# A Minibinder Against a DUF3298 Domain-Containing Protein: Which Edits Help?

The target is a DUF3298 domain-containing protein from Desulfovibrionaceae.

Target sequence: MLAPEKDAVVSYALASKKNLEIALNVIESRNQILVSIYNSFGQKLKSAFFNSLEDSSMWTYKNTYADEGIVSYAGIAFQKQAWANKDIWLNLEAQSGGVRDFIIGLSKDKDIEGIVNNSVVDELNKEFGPGSQSKYWVWFQRVKQFSFWDDKKVLLALKYDDEPVCYFSDLFSRINKILMPAIDDYCA

Starting binder: MARDYSPEDRLFHLKNSLEFVQEHRGEFTPEQLALFRADFRANGEVIKGDPEVAAQFRALFGEELAAR

This is the structural model for those sequences.
Amino acid sequence: MLAPEKDAVVSYALASKKNLEIALNVIESRNQILVSIYNSFGQKLKSAFFNSLEDSSMWTYKNTYADEGIVSYAGIAFQKQAWANKDIWLNLEAQSGGVRDFIIGLSKDKDIEGIVNNSVVDELNKEFGPGSQSKYWVWFQRVKQFSFWDDKKVLLALKYDDEPVCYFSDLFSRINKILMPAIDDYCA
Amino acid sequence: MARDYSPEDRLFHLKNSLEFVQEHRGEFTPEQLALFRADFRANGEVIKGDPEVAAQFRALFGEELAAR
Repeated sequence: MLAPEKDAVVSYALASKKNLEIALNVIESRNQILVSIYNSFGQKLKSAFFNSLEDSSMWTYKNTYADEGIVSYAGIAFQKQAWANKDIWLNLEAQSGGVRDFIIGLSKDKDIEGIVNNSVVDELNKEFGPGSQSKYWVWFQRVKQFSFWDDKKVLLALKYDDEPVCYFSDLFSRINKILMPAIDDYCA
Repeated sequence: MARDYSPEDRLFHLKNSLEFVQEHRGEFTPEQLALFRADFRANGEVIKGDPEVAAQFRALFGEELAAR
């Protein structure tokens, strides 16, 4: 038995040919609706993160959902211009189905090493708890809130609430504050 | 963001995700678990390449990854 509100939705959908056509059109548009929400959220996140910077004019924003739709390891990322030839990004990336289980951190070209020293990693671990490293990640951590972008409550929050923008922009800003001096030094 | 991971690096992240789902299983609805399962199955060829990770999948979901 469906919850009472879901029973009403099914009854609406089956009440007439016109209603069924509308419901099927909504179902067929699911991914387009999600991408629209993620793109609008990404623009809000960009504005909030850029406002935290002393000079955003040398920064770029990338949003996989705007460029490619829902694909594996989709996400949102920020890069200083000086970091570009080493493929270094502050990166928020889905680990499941392109929309779930995000990690956040600093990604890099797989062939680059030595961007930060142990004291920088220790500082990140003290601020955020233990993170992880890989060929593509200097440091990353699993996102603790708003990490399932196909969940209804999260989708509504991404679209209508300020809390997700505040949460993610704060994470990006705090991670950047620790990492940027070392990355800028490496890329000089 | 959309990154073409090597099979080794994809396996690392898949192992990390399996451990996360195992540790936090009680926090997910059956529908959410099914979505995780579907994603792991879509990566089944990579997972089968490592007996330890394949065993973690079997332990978590009680099933074998199909060969093709």

All structures here are computed models, and whether an edit strengthens, weakens or preserves binding is likewise a computed judgement, not a measurement.

## 1. M1T/L35E

The starting binder is the current lead. What happens if M1, in the N-terminal loop, becomes a small polar threonine, while L35, on helix 2, becomes a negatively charged glutamate?

Result: This design is a poorer predicted binder, so the current lead stays.

M1 packs on the target's K62 and W89; T1 leaves both and rests on E68 instead. E35 keeps L35's contact with the target's R100 and adds a salt bridge to it. That new charge pair doesn't rescue the design. One likely reason is that threonine is too small and polar to replace methionine's greasy contact, though the two edits aren't separated.

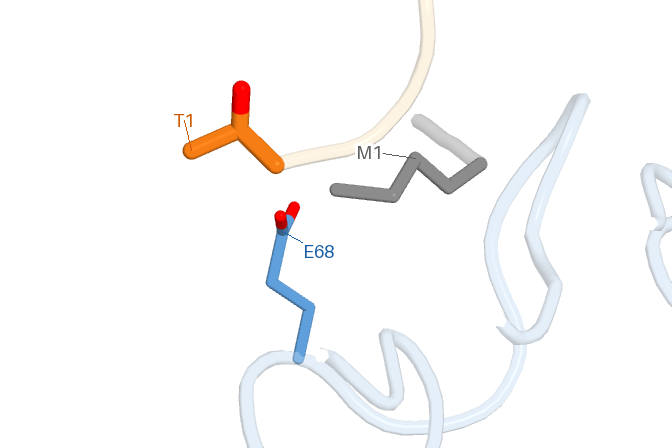
Close-up of M1T, with the old side chain in gray, the new one in orange and the target's E68 in blue; the old binder is laid onto the new pose. These views use one predicted model apiece and draw its polar contacts as dashes; the text goes by what most predictions agree on, which may be fewer bonds.

## 2. D9A/F12R

Both edits fall on helix 1. Can D9 lose its charge to alanine while F12 trades its aromatic ring for a positively charged arginine?

Result: The model ranks this design worse, and the current lead is unchanged.

D9 packs on the target's K135 and Y136, and F12 on S134 and F140. Neither replacement keeps a steady target contact, and the whole binder shifts in its pose. Elsewhere R3 gains a salt bridge with the target's E93, evidently not enough to compensate. The loss of F12's hydrophobic ring beside F140 probably hurts, but D9A may contribute too.

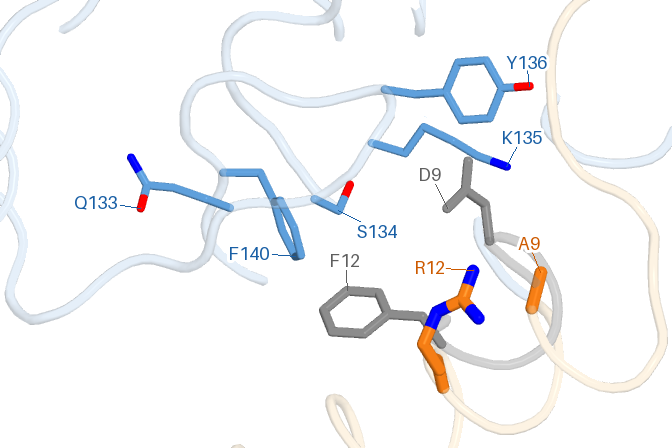
Close-up of D9A/F12R with the target's Q133, S134, K135, Y136 and F140.

## 3. N16Q/Q32E

Now for two gentler swaps. N16, on helix 1, gets a longer side chain with the same amide group, and Q32, on helix 2, gains a negative charge. Does either matter?

Result: By the model, this design is about as likely to bind as the current lead, which therefore stays.

N16 only grazes the target's F140 and R142, whereas Q16 forms an H-bond with S132. Q32 has marginal contact with F148 and D151, and E32 has none that lasts. Around them, R3 gains a salt bridge with E93 while M1 and A2 lose backbone H-bonds to N91 and T64. Gains and losses may simply offset each other.

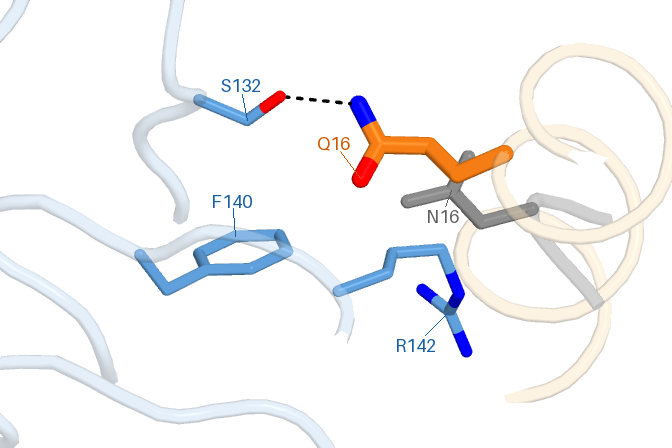
Close-up of N16Q with the target's S132, F140 and R142.

## 4. D9N/F20Q

Back to helix 1. What if D9 keeps its approximate shape but loses its charge, and F20 swaps its aromatic ring for a polar glutamine?

Result: This one ranks worse, and the current lead holds.

N9 gives up contact with the target's K135 and Y136 for an H-bond to Y73. F20 packs on D101 and R142. Q20 holds on to R142, touches Q141, and adds H-bonds to S132 and to R142's backbone. The pose also shifts, and M1 loses its packing on K62. More H-bonds, then, don't guarantee a better prediction. Losing the hydrophobic ring at 20 is a plausible cost, but D9N changes at the same time.

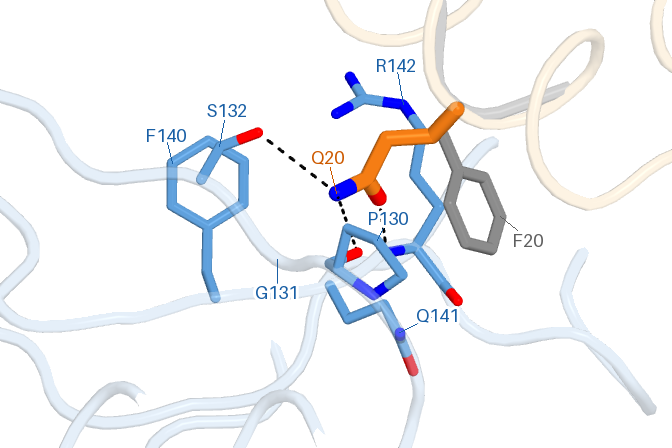
Close-up of F20Q with the target's P130, G131, S132, F140, Q141 and R142, the old binder laid onto the new pose.

## 5. E8S/Q32L

Suppose E8, on helix 1, becomes a small neutral serine, and Q32, on helix 2, becomes a greasy leucine. Which way does the prediction move?

Result: This design is a better predicted binder. It becomes the current lead, and both edits are carried forward.

L32 packs on the target's F148, where Q32 had only marginal contact. E8 grazes K135, and S8 has no steady contact. Meanwhile R3 gains a salt bridge with E93, and N16 an H-bond to S132. Backbone H-bonds from M1 to N91 and from A2 to T64 disappear, so those look dispensable here. Leucine meeting an aromatic side chain is sound hydrophobic chemistry and may explain the gain, but E8S isn't tested alone.

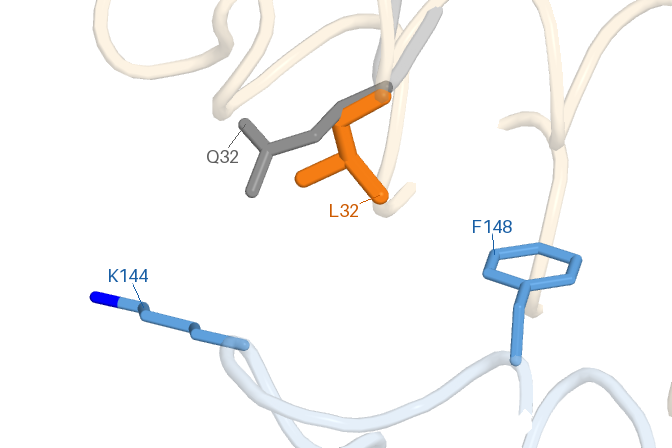
Close-up of Q32L with the target's K144 and F148, the old binder laid onto the new pose.

## 6. L32Q/N43E

What if leucine 32 goes back to glutamine, while N43, farther along helix 2, takes on a negative charge?

Result: The design falls far behind the current lead in predicted binding, and the lead stays.

Q32 leaves the target's F148 and only grazes D151. N43 makes an H-bond to S96; E43 swaps it for an H-bond to S72 and contact with Y73. R3 also loses its salt bridge with E93. Taking a hydrophobic side chain away from F148 fits the drop, since the reverse swap came with a gain. How much N43E adds to the damage remains open.

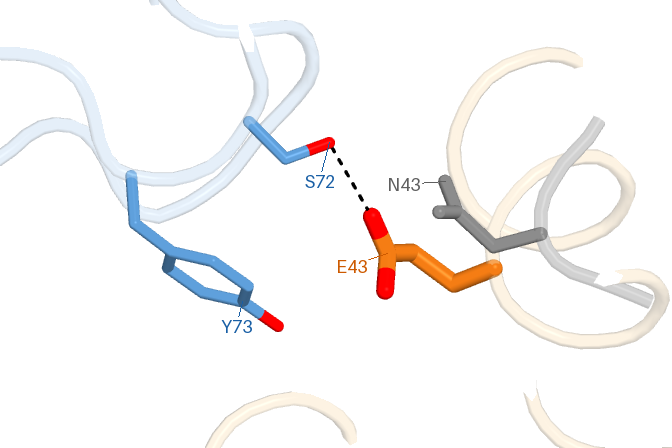
Close-up of N43E with the target's S72 and Y73, the old binder laid onto the new pose.

## 7. Y5L/H24Q

Y5 sits in the N-terminal loop and H24 near the end of helix 1. Can leucine stand in for the tyrosine, and glutamine for the histidine?

Result: By the model, this design is much less likely to bind. The current lead is kept.

Y5 does several jobs at once: it packs on the target's Y73 and Y136 and makes H-bonds to E93 and W137. L5 gives all of that up and packs on F140 instead. H24 loses its contact with K144, and the pose shifts, with F12 and H13 coming away from F140. Leucine is hydrophobic but has neither ring nor hydroxyl, which probably accounts for much of the loss.

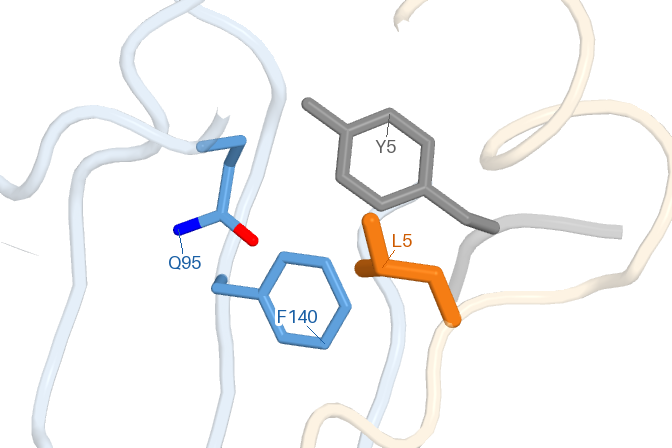
Close-up of Y5L with the target's Q95 and F140, the old binder laid onto the new pose.

## 8. N16M/L35F

Would more hydrophobic bulk help? Here N16, on helix 1, becomes methionine, and L35, on helix 2, becomes phenylalanine.

Result: This design ranks far worse, and the current lead survives.

In the lead, N16 makes H-bonds to the target's S132 and R142 and packs on F140, while L35 packs on F148 and D151. For the new design the model finds no placement it trusts, so there are no new contacts to read. Methionine can't make asparagine's side-chain H-bonds, which may matter, but the size change at 35 is just as open a suspect.

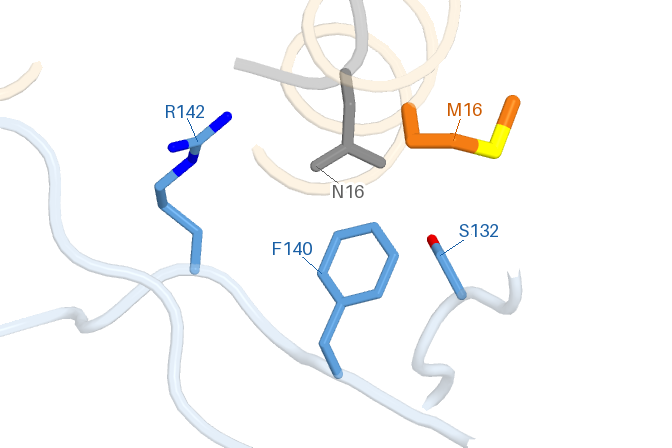
Close-up of N16M with the target's S132, F140 and R142.

## 9. F20W/D39E

These edits look conservative: a larger aromatic at 20 on helix 1, and the same charge on a longer side chain at 39 on helix 2. Is either position that tolerant?

Result: The design is a far poorer predicted binder, so nothing is carried forward.

W20 keeps F20's contacts with the target's R142 and K144. D39 changes more. In the lead it has an H-bond to S96 and a salt bridge with R100, despite sitting near the like-charged D101. E39 loses both bonds yet remains close to D101. Losing the favorable charge pair while keeping the unfavorable neighbor is a reasonable explanation, although F20W isn't cleared.

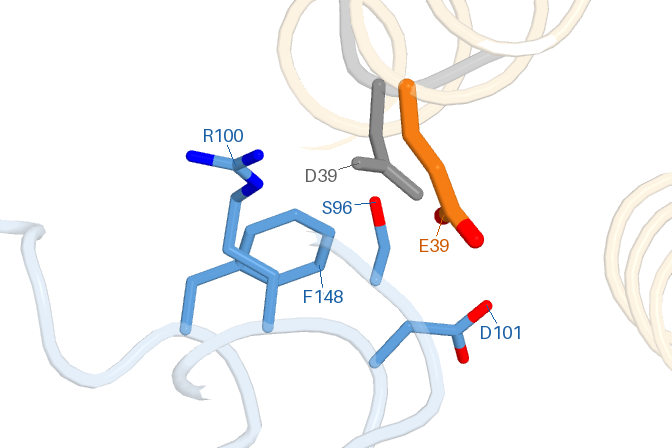
Close-up of D39E with the target's S96, R100, D101 and F148.

## 10. H13E/F36L

What if H13, on helix 1, becomes a glutamate, and F36, on helix 2, becomes a leucine, still hydrophobic but no longer aromatic?

Result: This ranks far below the current lead, which remains in place.

H13 makes an H-bond to the target's Q95, packs on F140 and forms a backbone H-bond to R142. F36 packs on F148. With the edits, the model can't settle the binder with any confidence, so the replacements' contacts are unknown. Each edit removes an aromatic ring that rests on a target phenylalanine, a plausible weakness, but the blame can't be divided.

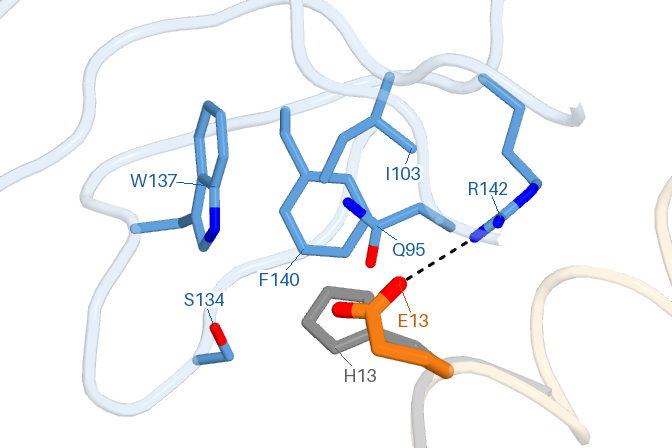
Close-up of H13E with the target's Q95, I103, S134, W137, F140 and R142.

## 11. R10H/F36Y

Position 36 comes up again, this time with its ring kept and a hydroxyl added. On helix 1, R10 becomes histidine. Does the pair help?

Result: The model ranks this design better. It is the new current lead, with R10H and F36Y added to E8S and Q32L.

The contacts hardly move. Y36 packs on the target's F148 just as F36 does. R10 skims Y73, and H10 skims Y73 and Q95. H24 loses its contact with K144, apparently without harm. Keeping an aromatic ring against F148 suits the site, but the listed contacts don't explain why the prediction improves.

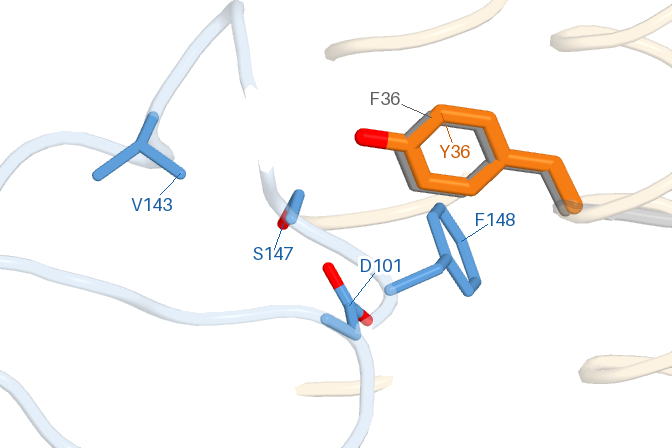
Close-up of F36Y with the target's D101, V143, S147 and F148.

## 12. E27Y/Y36W

If aromatics suit position 36, is the largest one better still? Tryptophan goes in there, and E27, at the end of helix 1, becomes tyrosine.

Result: This design is less likely to bind, by the model, and the current lead stays.

W36 still packs on the target's F148 and reaches D101 as well, but L32 loses its own contact with F148. Y27 does little more than E27, grazing K144 and Q145. Tryptophan's extra bulk may crowd out its leucine neighbor, though E27Y could also play a part.

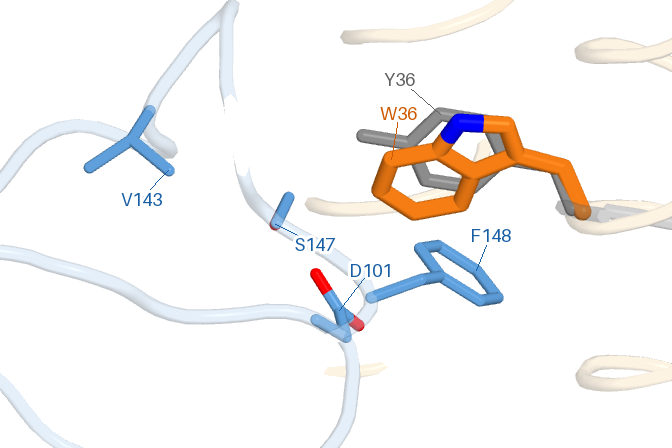
Close-up of Y36W with the target's D101, V143, S147 and F148.

## 13. D4I/N16M

N16M returns with a different partner: D4, in the N-terminal loop, becomes a greasy isoleucine. What does the model make of it?

Result: It ranks worse than the current lead, which is retained.

This time the pose can be read. M16 keeps its packing on the target's F140 but loses N16's H-bonds to S132 and R142. D4's backbone H-bond to Y136 also goes, leaving I4 with only slight contact there, and F12 comes off F140. Methionine supplies grease where polar partners are waiting, a likely handicap, but D4I may share the blame.

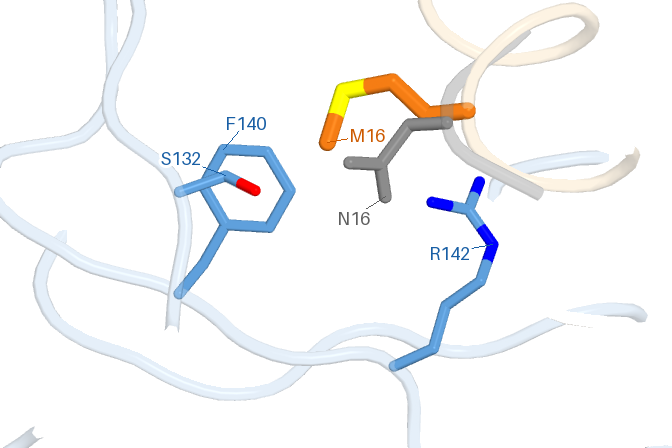
Close-up of N16M with the target's S132, F140 and R142.

## 14. H13I/D39I

Can isoleucine, bulky and purely hydrophobic, replace both H13 on helix 1 and D39 on helix 2?

Result: The design is a much poorer predicted binder. The current lead is untouched.

H13 makes an H-bond to the target's Q95 and packs on Q95 and F140. D39 has its H-bond to S96 and salt bridge with R100. No trustworthy pose emerges for the double edit, so new contacts can't be compared. Isoleucine can make neither the side-chain H-bonds nor the salt bridge, which is probably part of the problem.

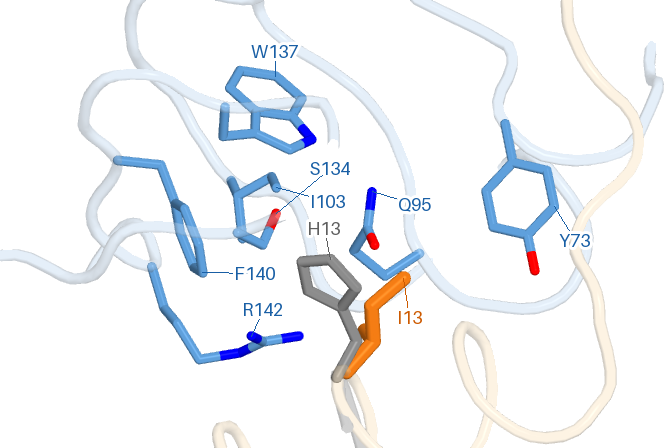
Close-up of H13I with the target's Y73, Q95, I103, S134, W137, F140 and R142, the variant laid onto the earlier design's pose.

## 15. S6D/Y36I

In the N-terminal loop, S6 gains a negative charge; on helix 2, Y36 gives up its ring for a branched aliphatic chain. Is the trade worthwhile?

Result: Predicted binding drops sharply, and the current lead stands.

S6 only brushes the target's K135, while Y36 packs on F148. The model offers no dependable pose for the new pair. Losing the aromatic ring at 36 is the more natural suspect, given how little S6 touches, but S6D isn't ruled out.

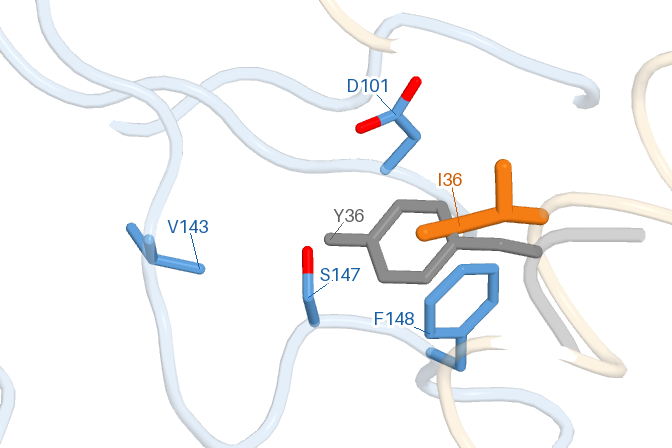
Close-up of Y36I with the target's D101, V143, S147 and F148, the variant laid onto the earlier design's pose.

## 16. Y36I/D39Y

What if the aromatic ring moves along helix 2, with Y36 becoming isoleucine and D39 becoming tyrosine?

Result: This design ranks far worse, and neither edit is kept.

Y36's packing on the target's F148 and D39's bonds to S96 and R100 are all at stake, and again the model reaches no confident placement. Tyrosine can't supply the negative charge that pairs with R100, so a ring at 39 is a doubtful substitute. The separate costs can't be told apart.

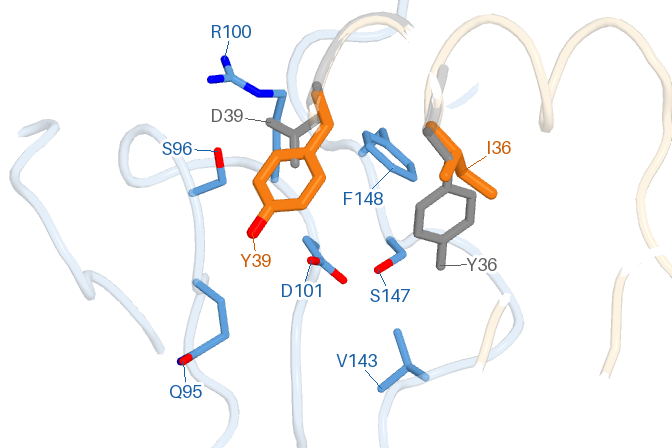
Close-up of Y36I/D39Y with the target's Q95, S96, R100, D101, V143, S147 and F148, the variant laid onto the earlier design's pose.

## What does this target want from a binder?

The best design overall is the lead from design 11, carrying E8S, R10H, Q32L and F36Y. It ranks far better than the starting binder, by the model.

Final binder: MARDYSPSDHLFHLKNSLEFVQEHRGEFTPELLALYRADFRANGEVIKGDPEVAAQFRALFGEELAAR

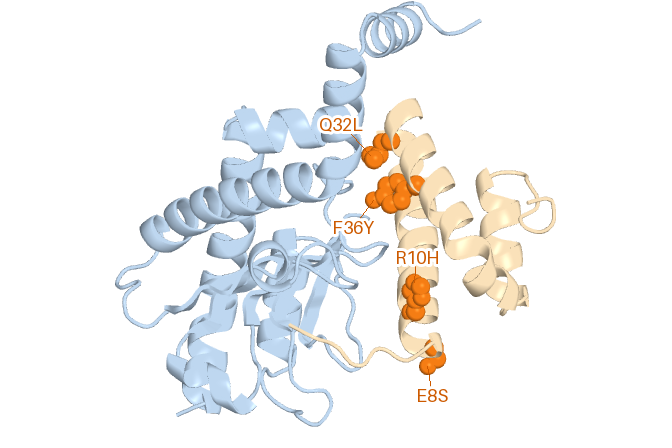
The whole final complex, with the target pale blue, the binder pale orange and the side chains that differ from the start shown as orange spheres.

Around the target's F148, the predictions favor a hydrophobic surface on helix 2: leucine at 32 and 35, and a mid-sized aromatic at 36. Tyrosine sits in the best design, while tryptophan, leucine and isoleucine all appear in designs that rank lower.

Beside it, position 39 favors aspartate, which pairs with the target's R100 and bonds to S96. Glutamate, isoleucine and tyrosine all come with large predicted losses, so charge alone doesn't seem to be enough. N43 also bonds to S96 and is best left alone.

On helix 1, the predictions favor phenylalanine at 12 and histidine at 13, near the target's F140. Position 16 wants a polar amide: glutamine is roughly neutral, while methionine appears in two losing designs. Phenylalanine is the safest choice at 20, and aspartate at 9, where it can pair with K135.

In the N-terminal loop, keep M1 for its hydrophobic contact and Y5 for its mix of packing and H-bonds. R3, never edited, forms salt bridges with the target's D87 and E93 in the final model.

What should be avoided? Mainly grease in place of polar partners, and charge or polarity in place of buried-looking hydrophobic contacts. Every design changes two positions, so these remain preferences of the model, not proven rules for single residues.